# Design review: a minibinder for aldoketomutase

The target is aldoketomutase.

Target sequence: MSSELIHTCYRIVEIDRSVAFYGALGFEEVHRMSLPDGATNVFMGLPGDGARLELTYNPGVESYDVGSGYGHIAVTTGDLDSALADLAEQGITPEKPPYTVSDGGSRICFVRDPDDYRIELIERG

Starting binder sequence: SEFEKLADFLVNGEAKKWLDEHLKFMKKQYGPNLTKRDFARMLYDKFTSKGYTVAQVIEMFRKMLRQ

All structures and binding changes here are a model's predictions, not measurements.

## Trial 1

The binder mutations are glutamine 29 to tyrosine and methionine 64 to valine. Gln29, in helix 2, hydrogen-bonds to target His7 and the backbone of target Ala51; Met64, in helix 4, rests against target Leu35 and Pro36.

The pair probably impairs binding, by the model's estimate, so the starting design remains the incumbent, the best so far. The variant cannot be placed reliably on the target, leaving the cause unclear.

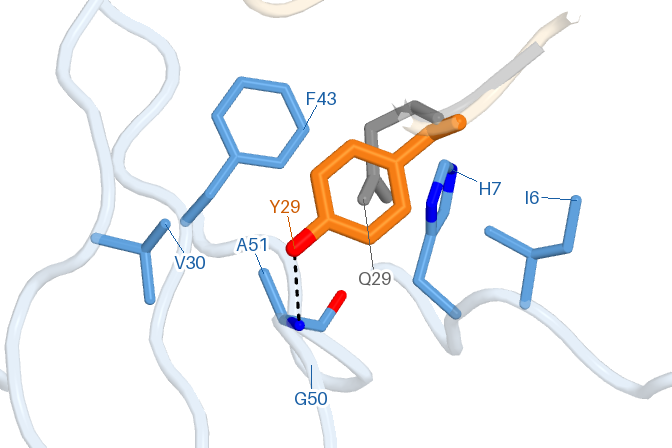
Glutamine 29 to tyrosine near target His7 and Ala51, with the old side chain gray, the new one orange and target residues blue. Only one of the repeated predictions is pictured each time, with dashes for its possible hydrogen bonds; the text counts only contacts that most of the models share.

## Trial 2

This trial changes lysine 46 to tyrosine in helix 3 and phenylalanine 61 to tyrosine in helix 4. Lys46 touches target Leu35, and Phe61 touches target Pro36.

Introduced into the binder, the pair gives an improved predicted affinity and is carried forward. Both contacts survive, and Tyr46 adds packing and a hydrogen bond with target Asp37. Binder Phe39 replaces binder Met26 against target Met33. Tyrosine plausibly suits position 46 by offering a ring to the leucine and a hydroxyl to the aspartate, though this trial cannot divide the credit.

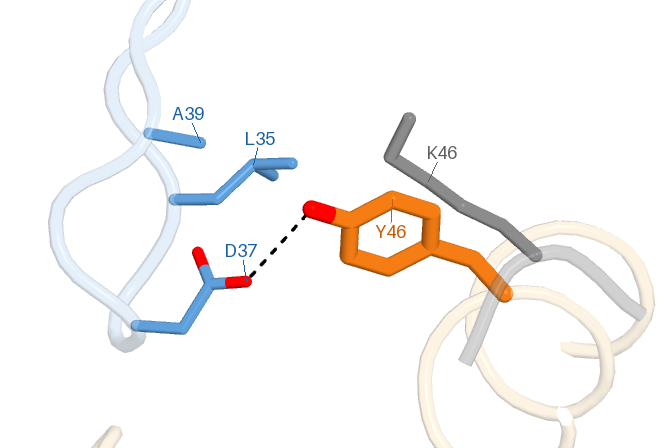
Lysine 46 to tyrosine beside target Leu35, Asp37 and Ala39.

## Trial 3

The mutation is glutamine 29 to histidine. In the incumbent, Gln29 hydrogen-bonds to target His7.

The predicted effect on binding is positive, and His29 joins the incumbent. It keeps the bond and nestles against target Ile6, His7, Phe43 and Ala51, while binder Phe25 leaves Ala51. A compact polar ring appears to add packing without sacrificing hydrogen bonding.

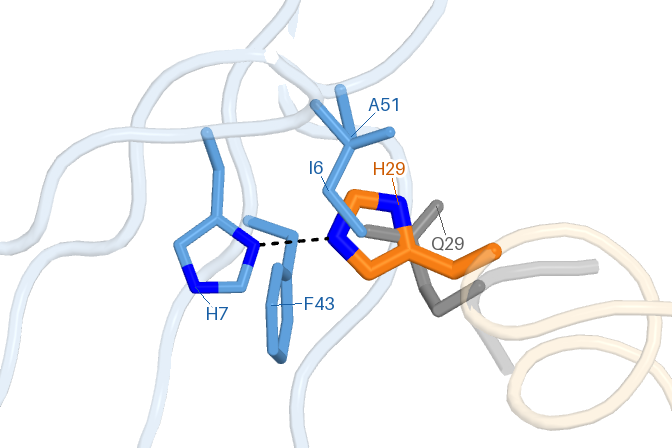
Glutamine 29 to histidine among target Ile6, His7, Phe43 and Ala51.

## Trial 4

The mutation is histidine 22 to leucine, in helix 2. His22 lies against target strand residues His31 and Met33 and hydrogen-bonds to His31.

Introducing leucine is predicted to lower binding sharply, so His22 stays. Leu22 touches the same residues but cannot hydrogen-bond, and binder Trp18 loses target Met33. New packing by binder Phe25, Met26 and Phe47 does not compensate, suggesting that the missing bond matters.

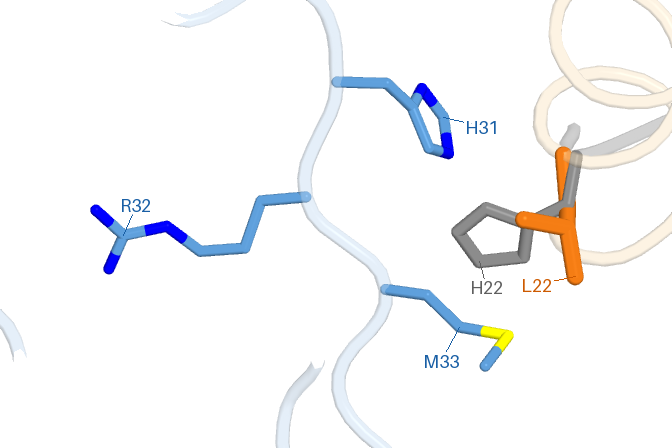
Histidine 22 to leucine beside target His31, Arg32 and Met33.

## Trial 5

This trial combines tryptophan 18 to phenylalanine, histidine 22 to tryptophan, phenylalanine 25 to methionine and methionine 64 to leucine. In helix 2, Trp18 touches target Met33 and Leu35 and bonds to the Ser34 backbone, His22 bonds to target His31, and Phe25 covers target Val30, His31 and Phe43. Met64 meets target Pro36.

Against the incumbent, predicted binding is much weaker, and the set is dropped. No dependable pose emerges. Resizing neighbouring side chains along helix 2 may spoil its fit to the target's strands.

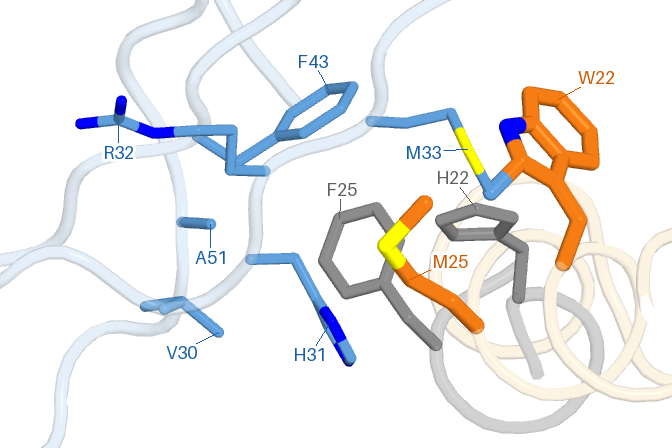
Phenylalanine 25 to methionine and histidine 22 to tryptophan near target Val30, His31, Met33 and Phe43.

## Trial 6

The mutations are histidine 22 to arginine, histidine 29 to valine, tyrosine 52 to asparagine and methionine 60 to threonine. The histidines bond to target His31 and His7, respectively. Tyr52, in a loop, touches target Asp37; Met60, in helix 4, touches target Pro36 and Asp37.

Should the binder carry these, its affinity is expected to fall steeply, so none is kept. The model finds no convincing arrangement, and no single mutation can be blamed.

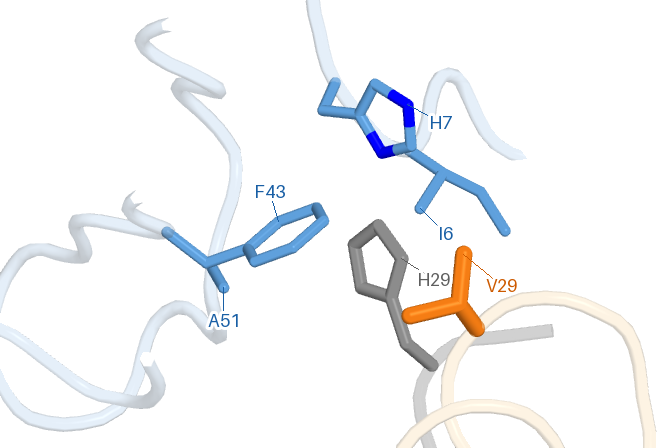
Histidine 29 to valine among target Ile6, His7, Phe43 and Ala51.

## Trial 7

This trial changes histidine 29 to phenylalanine and tyrosine 46 to lysine. Besides their packing, His29 hydrogen-bonds to target His7 and Tyr46 to target Asp37.

The pair probably impairs binding severely, as modelled, and is discarded. Both bonds disappear. Phe29 still meets target Ile6, His7 and Phe43 but loses Ala51, while Lys46 only grazes target Leu35. Losses at either site could contribute.

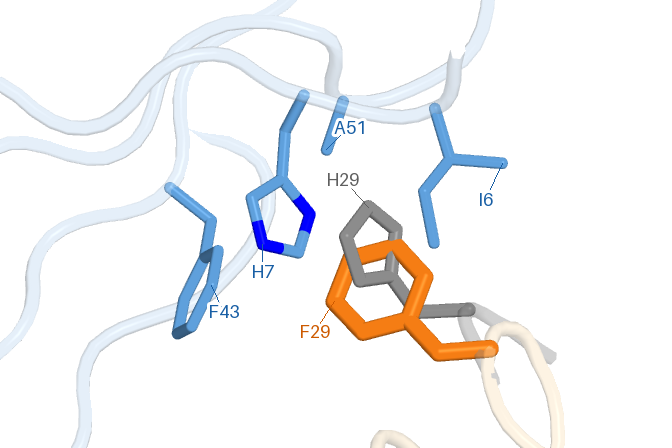
Histidine 29 to phenylalanine near target Ile6, His7, Phe43 and Ala51.

## Trial 8

The mutation is tyrosine 30 to phenylalanine, in helix 2. Tyr30 leans on target loop residues Ile6 and His7.

Introduced into the binder, it leaves predicted affinity about the same, and the incumbent retains Tyr30. Phe30 makes the same contacts, so the hydroxyl appears dispensable.

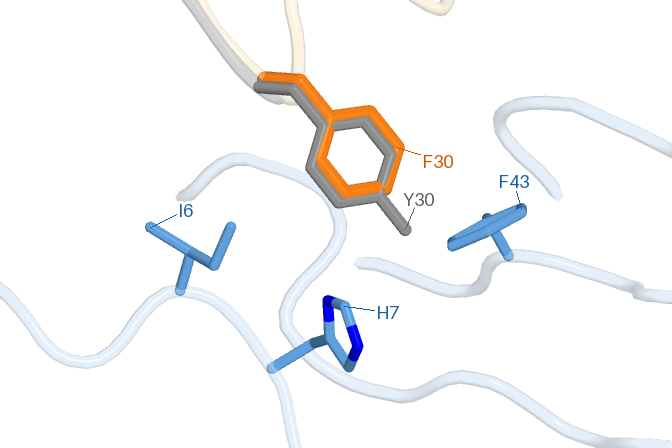
Tyrosine 30 to phenylalanine beside target Ile6, His7 and Phe43.

## Trial 9

Histidine 29 to phenylalanine now comes alone. His29 touches target Ile6, His7, Phe43 and Ala51 and bonds to His7.

The computed effect on binding is negative, so His29 stays. Phe29 again loses the bond and the Ala51 contact, and binder Phe39 leaves target Met33. A nonpolar ring seems insufficient here. Trial 7 differs only by Lys46 and suffers a larger drop, which suggests that Tyr46 contributes in its own right.

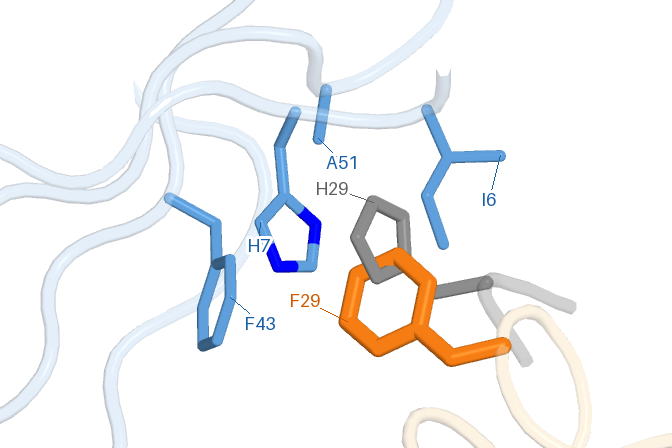
Histidine 29 to phenylalanine among target Ile6, His7, Phe43 and Ala51.

## Trial 10

The mutations are phenylalanine 25 to histidine, tyrosine 46 to arginine, lysine 50 to asparagine and tyrosine 52 to asparagine. Phe25 covers target Val30, His31 and Phe43. The others engage target Asp37: Tyr46 by a hydrogen bond, Lys50 by a salt bridge from helix 3, and Tyr52 by packing.

Introducing the set is predicted to lower binding greatly, and it is rejected. His25 loses target Val30, and neither asparagine holds a lasting contact. Arg46 forms a salt bridge with target Asp37, apparently too little to offset the losses.

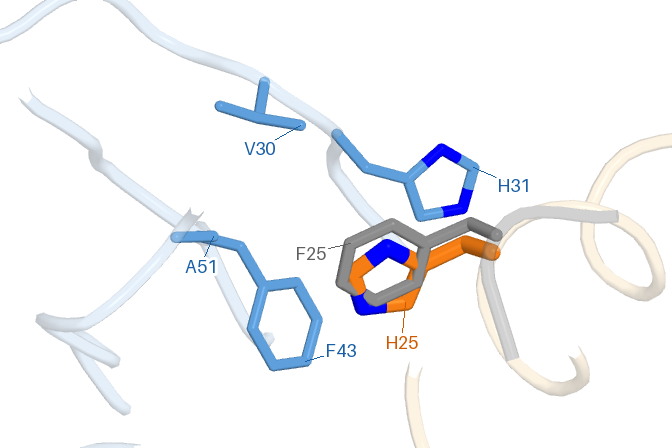
Phenylalanine 25 to histidine near target Val30, His31 and Phe43.

## Trial 11

This trial combines glutamate 21 to aspartate, histidine 22 to glutamine, tyrosine 52 to phenylalanine and tyrosine 61 to alanine. Glu21, in helix 2, brushes target His31, to which His22 bonds. Tyr52 touches target Asp37, and Tyr61 target Pro36.

Compared with the incumbent, the variant is predicted to bind more weakly and is set aside. Gln22 preserves the hydrogen bond and Ala61 still reaches Pro36. However, Phe52 and binder Tyr46 lose their packing against Asp37, and binder Trp18 leaves target Met33, so thinner packing may be responsible.

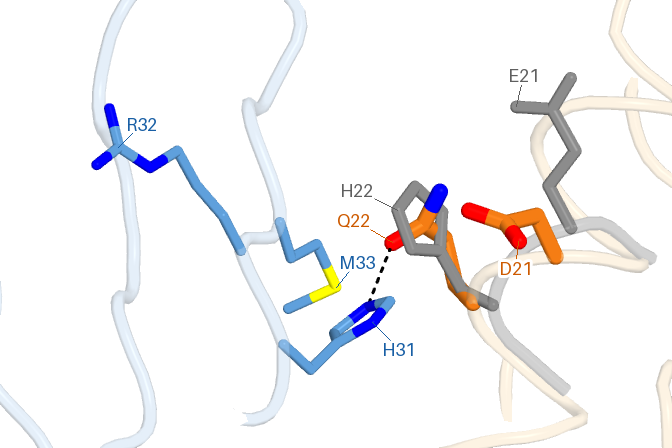
Histidine 22 to glutamine and glutamate 21 to aspartate beside target His31, Arg32 and Met33.

## Trial 12

The binder changes are leucine 6 to phenylalanine in helix 1, leucine 23 to tyrosine in helix 2, and arginine 37 to glutamate and threonine 48 to arginine in helix 3. None of the old residues contacts the target consistently.

Should the binder carry all four, its affinity is expected to rise, and they enter the incumbent. The new residues also lack stable target contacts. Elsewhere, binder Phe25 gains target Ala51, binder Phe47 gains target Leu35, and binder Lys50 loses its salt bridge to target Asp37. The helices may settle differently, but direct contacts do not explain the gain.

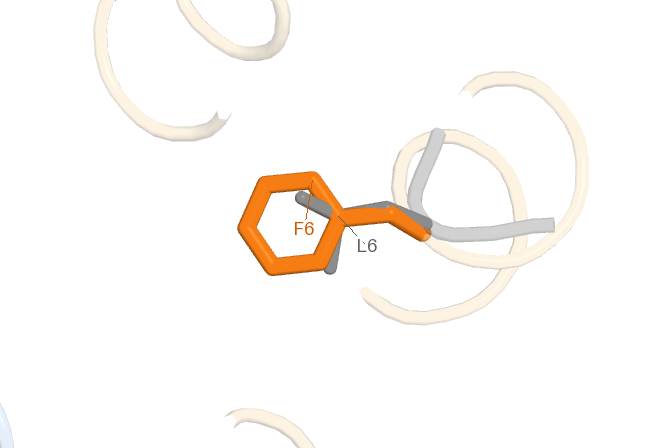
Leucine 6 to phenylalanine, with no target residue close enough to show.

## Trial 13

The mutations are histidine 29 to leucine and tyrosine 46 to isoleucine. His29 touches target Ile6 and Ala51 and bonds to His7; Tyr46 touches target Leu35 and bonds to Asp37.

The pair probably impairs binding, according to the prediction, and is not kept. Leu29 meets target His7 and Phe43, while Ile46 scarcely reaches Leu35. Both hydrogen bonds are gone, a likely cost that the returning salt bridge from binder Lys50 does not repay.

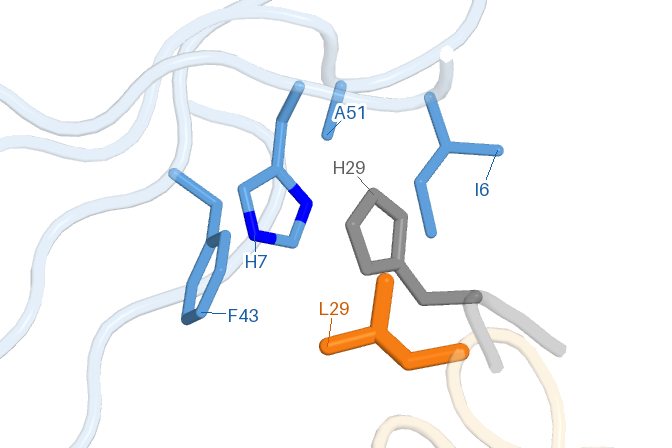
Histidine 29 to leucine near target Ile6, His7, Phe43 and Ala51.

## Trial 14

This trial changes phenylalanine 25 to valine and tyrosine 30 to glutamate. Phe25 spans target Val30, His31, Phe43 and Ala51; Tyr30 rests on target Ile6 and His7.

Introduced into the binder, the pair leaves predicted affinity badly compromised and is dropped. Val25 reaches only His31, Glu30 merely skims Ile6 and His7, and binder His29 loses both of those partners. Removing the rings probably uncovers a largely hydrophobic surface and unsettles His29.

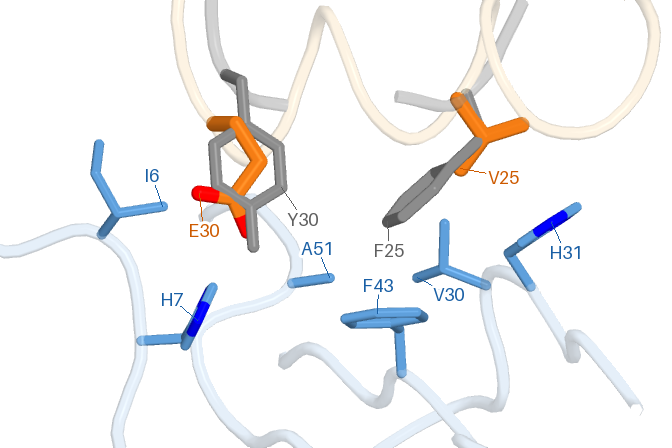
Phenylalanine 25 to valine and tyrosine 30 to glutamate near target Ile6, His7, Val30, His31 and Phe43.

## Trial 15

The mutations are histidine 29 to leucine and tyrosine 61 to tryptophan. His29 sits against target Ile6 and Ala51 and bonds to His7; Tyr61 lies on target Pro36.

The modelled effect on binding is negative, and the incumbent stands. Trp61 keeps Pro36, while Leu29 again meets target His7 and Phe43 without a hydrogen bond. Leu29, shared with trial 13, is the likelier cause, though it is not tested alone.

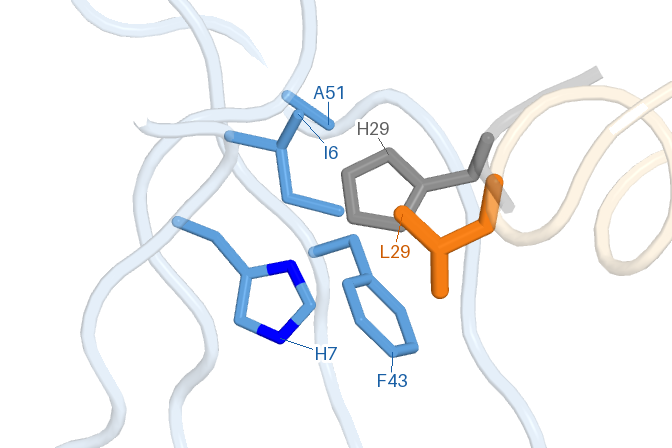
Histidine 29 to leucine among target Ile6, His7, Phe43 and Ala51.

## Trial 16

This trial pairs phenylalanine 25 to asparagine with phenylalanine 47 to tyrosine. Phe25 covers the patch around target Val30 and Phe43; Phe47, in helix 3, lies along target Leu35, Pro36 and Asp37.

Introducing both is expected to lower binding substantially, so neither is kept. The pose is too uncertain to interpret, although a small polar amide is plausibly a poor match for that patch.

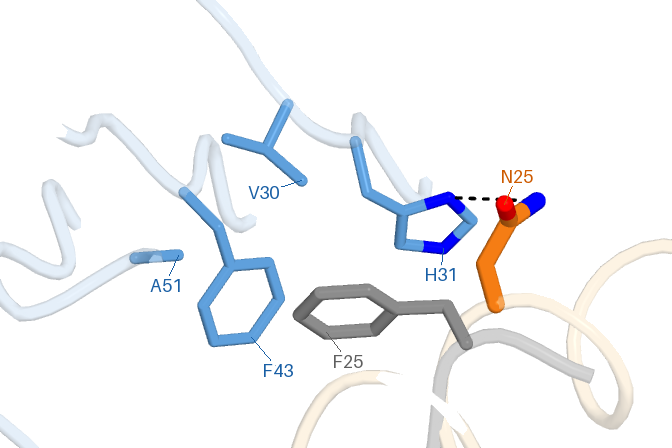
Phenylalanine 25 to asparagine near target Val30, His31, Phe43 and Ala51.

## Trial 17

The mutations are glutamate 21 to lysine and phenylalanine 25 to serine. Glu21 grazes target His31, while Phe25 contacts it along with target Val30, Phe43 and Ala51.

Against the incumbent, computed binding is far weaker, and the pair is rejected. Lys21 remains peripheral. Ser25 touches and hydrogen-bonds to His31 but loses the other partners, suggesting that a polar bond cannot replace the ring's broad packing.

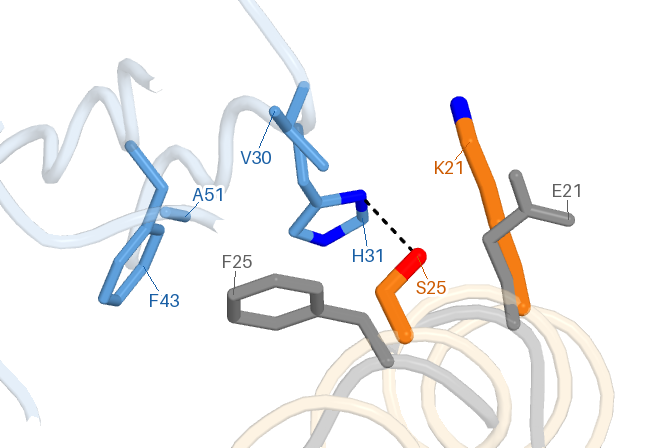
Phenylalanine 25 to serine and glutamate 21 to lysine near target Val30, His31, Phe43 and Ala51.

## Trial 18

This trial changes aspartate 20 to leucine and tyrosine 61 to phenylalanine. Asp20, in helix 2, has no persistent target contact; Tyr61 touches target Pro36.

Should the binder carry both, its predicted affinity holds roughly steady, and the incumbent is unchanged. Leu20 stays off the interface and Phe61 keeps Pro36. The Tyr61 hydroxyl seems unnecessary, consistent with Tyr46 driving the gain in trial 2.

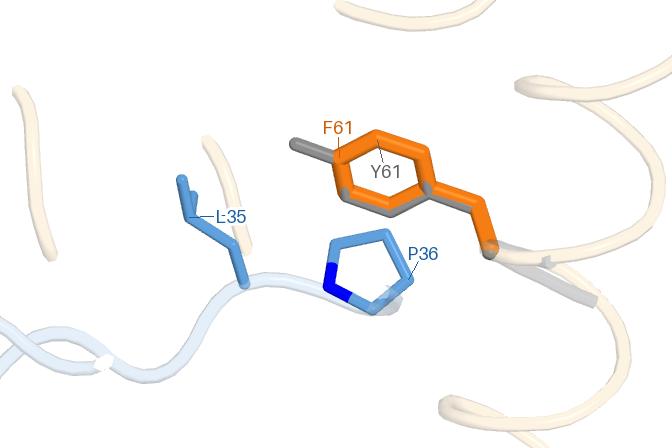
Tyrosine 61 to phenylalanine beside target Leu35 and Pro36.

## Trial 19

The mutation is alanine 55 to lysine, in helix 4. Ala55 makes no lasting target contact.

It probably makes little difference to binding, as modelled, and is not adopted. Lys55 also finds no stable partner on the target, and binder Tyr52 leaves target Asp37 at no apparent cost.

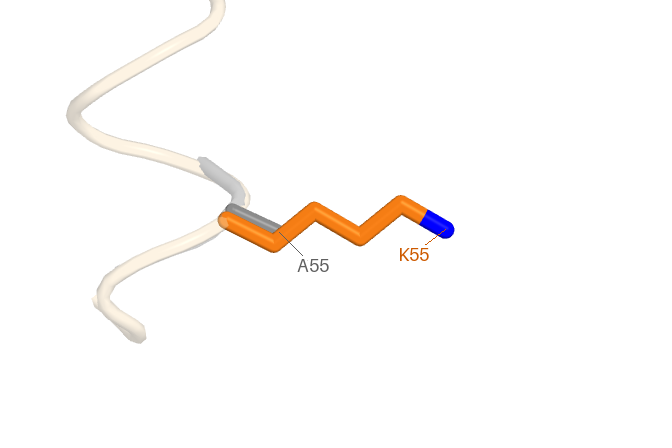
Alanine 55 to lysine, with no target residue near enough to show.

## The resulting design

The best design comes from trial 12 and is predicted to bind far better than the start. It carries Phe6, Tyr23, His29, Glu37, Tyr46, Arg48 and Tyr61.

Final sequence: SEFEKFADFLVNGEAKKWLDEHYKFMKKHYGPNLTKEDFARMLYDYFRSKGYTVAQVIEMYRKMLRQ

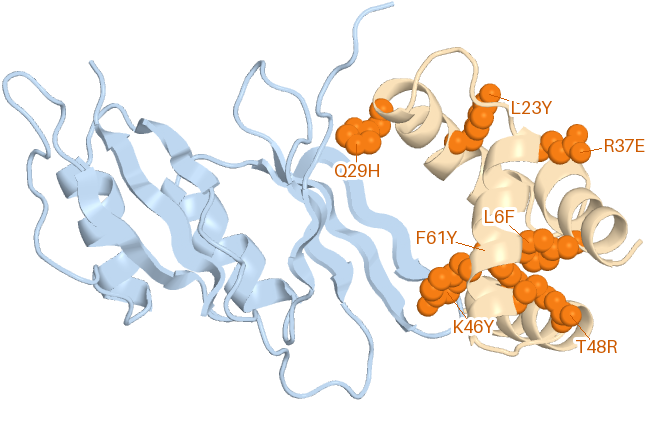
The final complex, with the target pale blue, the binder pale orange and side chains that differ from the start as orange spheres.

## What this target wants

The predictions favor a helix 2 that combines broad packing with well-placed hydrogen bonds. Binder Phe25 covers target Val30, His31, Phe43 and Ala51, flanked by compact polar rings: His22 bonding to target His31, and His29 to target His7. Binder Trp18 extends this face to target Met33 and Leu35, while either tyrosine or phenylalanine at binder position 30 covers target Ile6 and His7.

Around target Leu35, Pro36 and Asp37, they favor binder Tyr46 for its ring and hydrogen bond, with packing from binder Phe47, Met60, Met64 and tyrosine or phenylalanine at 61. A salt bridge to Asp37 appears optional, and positions outside the interface are worth exploring.

They disfavor nonpolar replacements for either binder histidine, and lysine in place of Tyr46. Smaller or more polar residues at binder position 25 are also best avoided: every variant replacing Phe25 is predicted to bind far worse, although each carries other mutations too.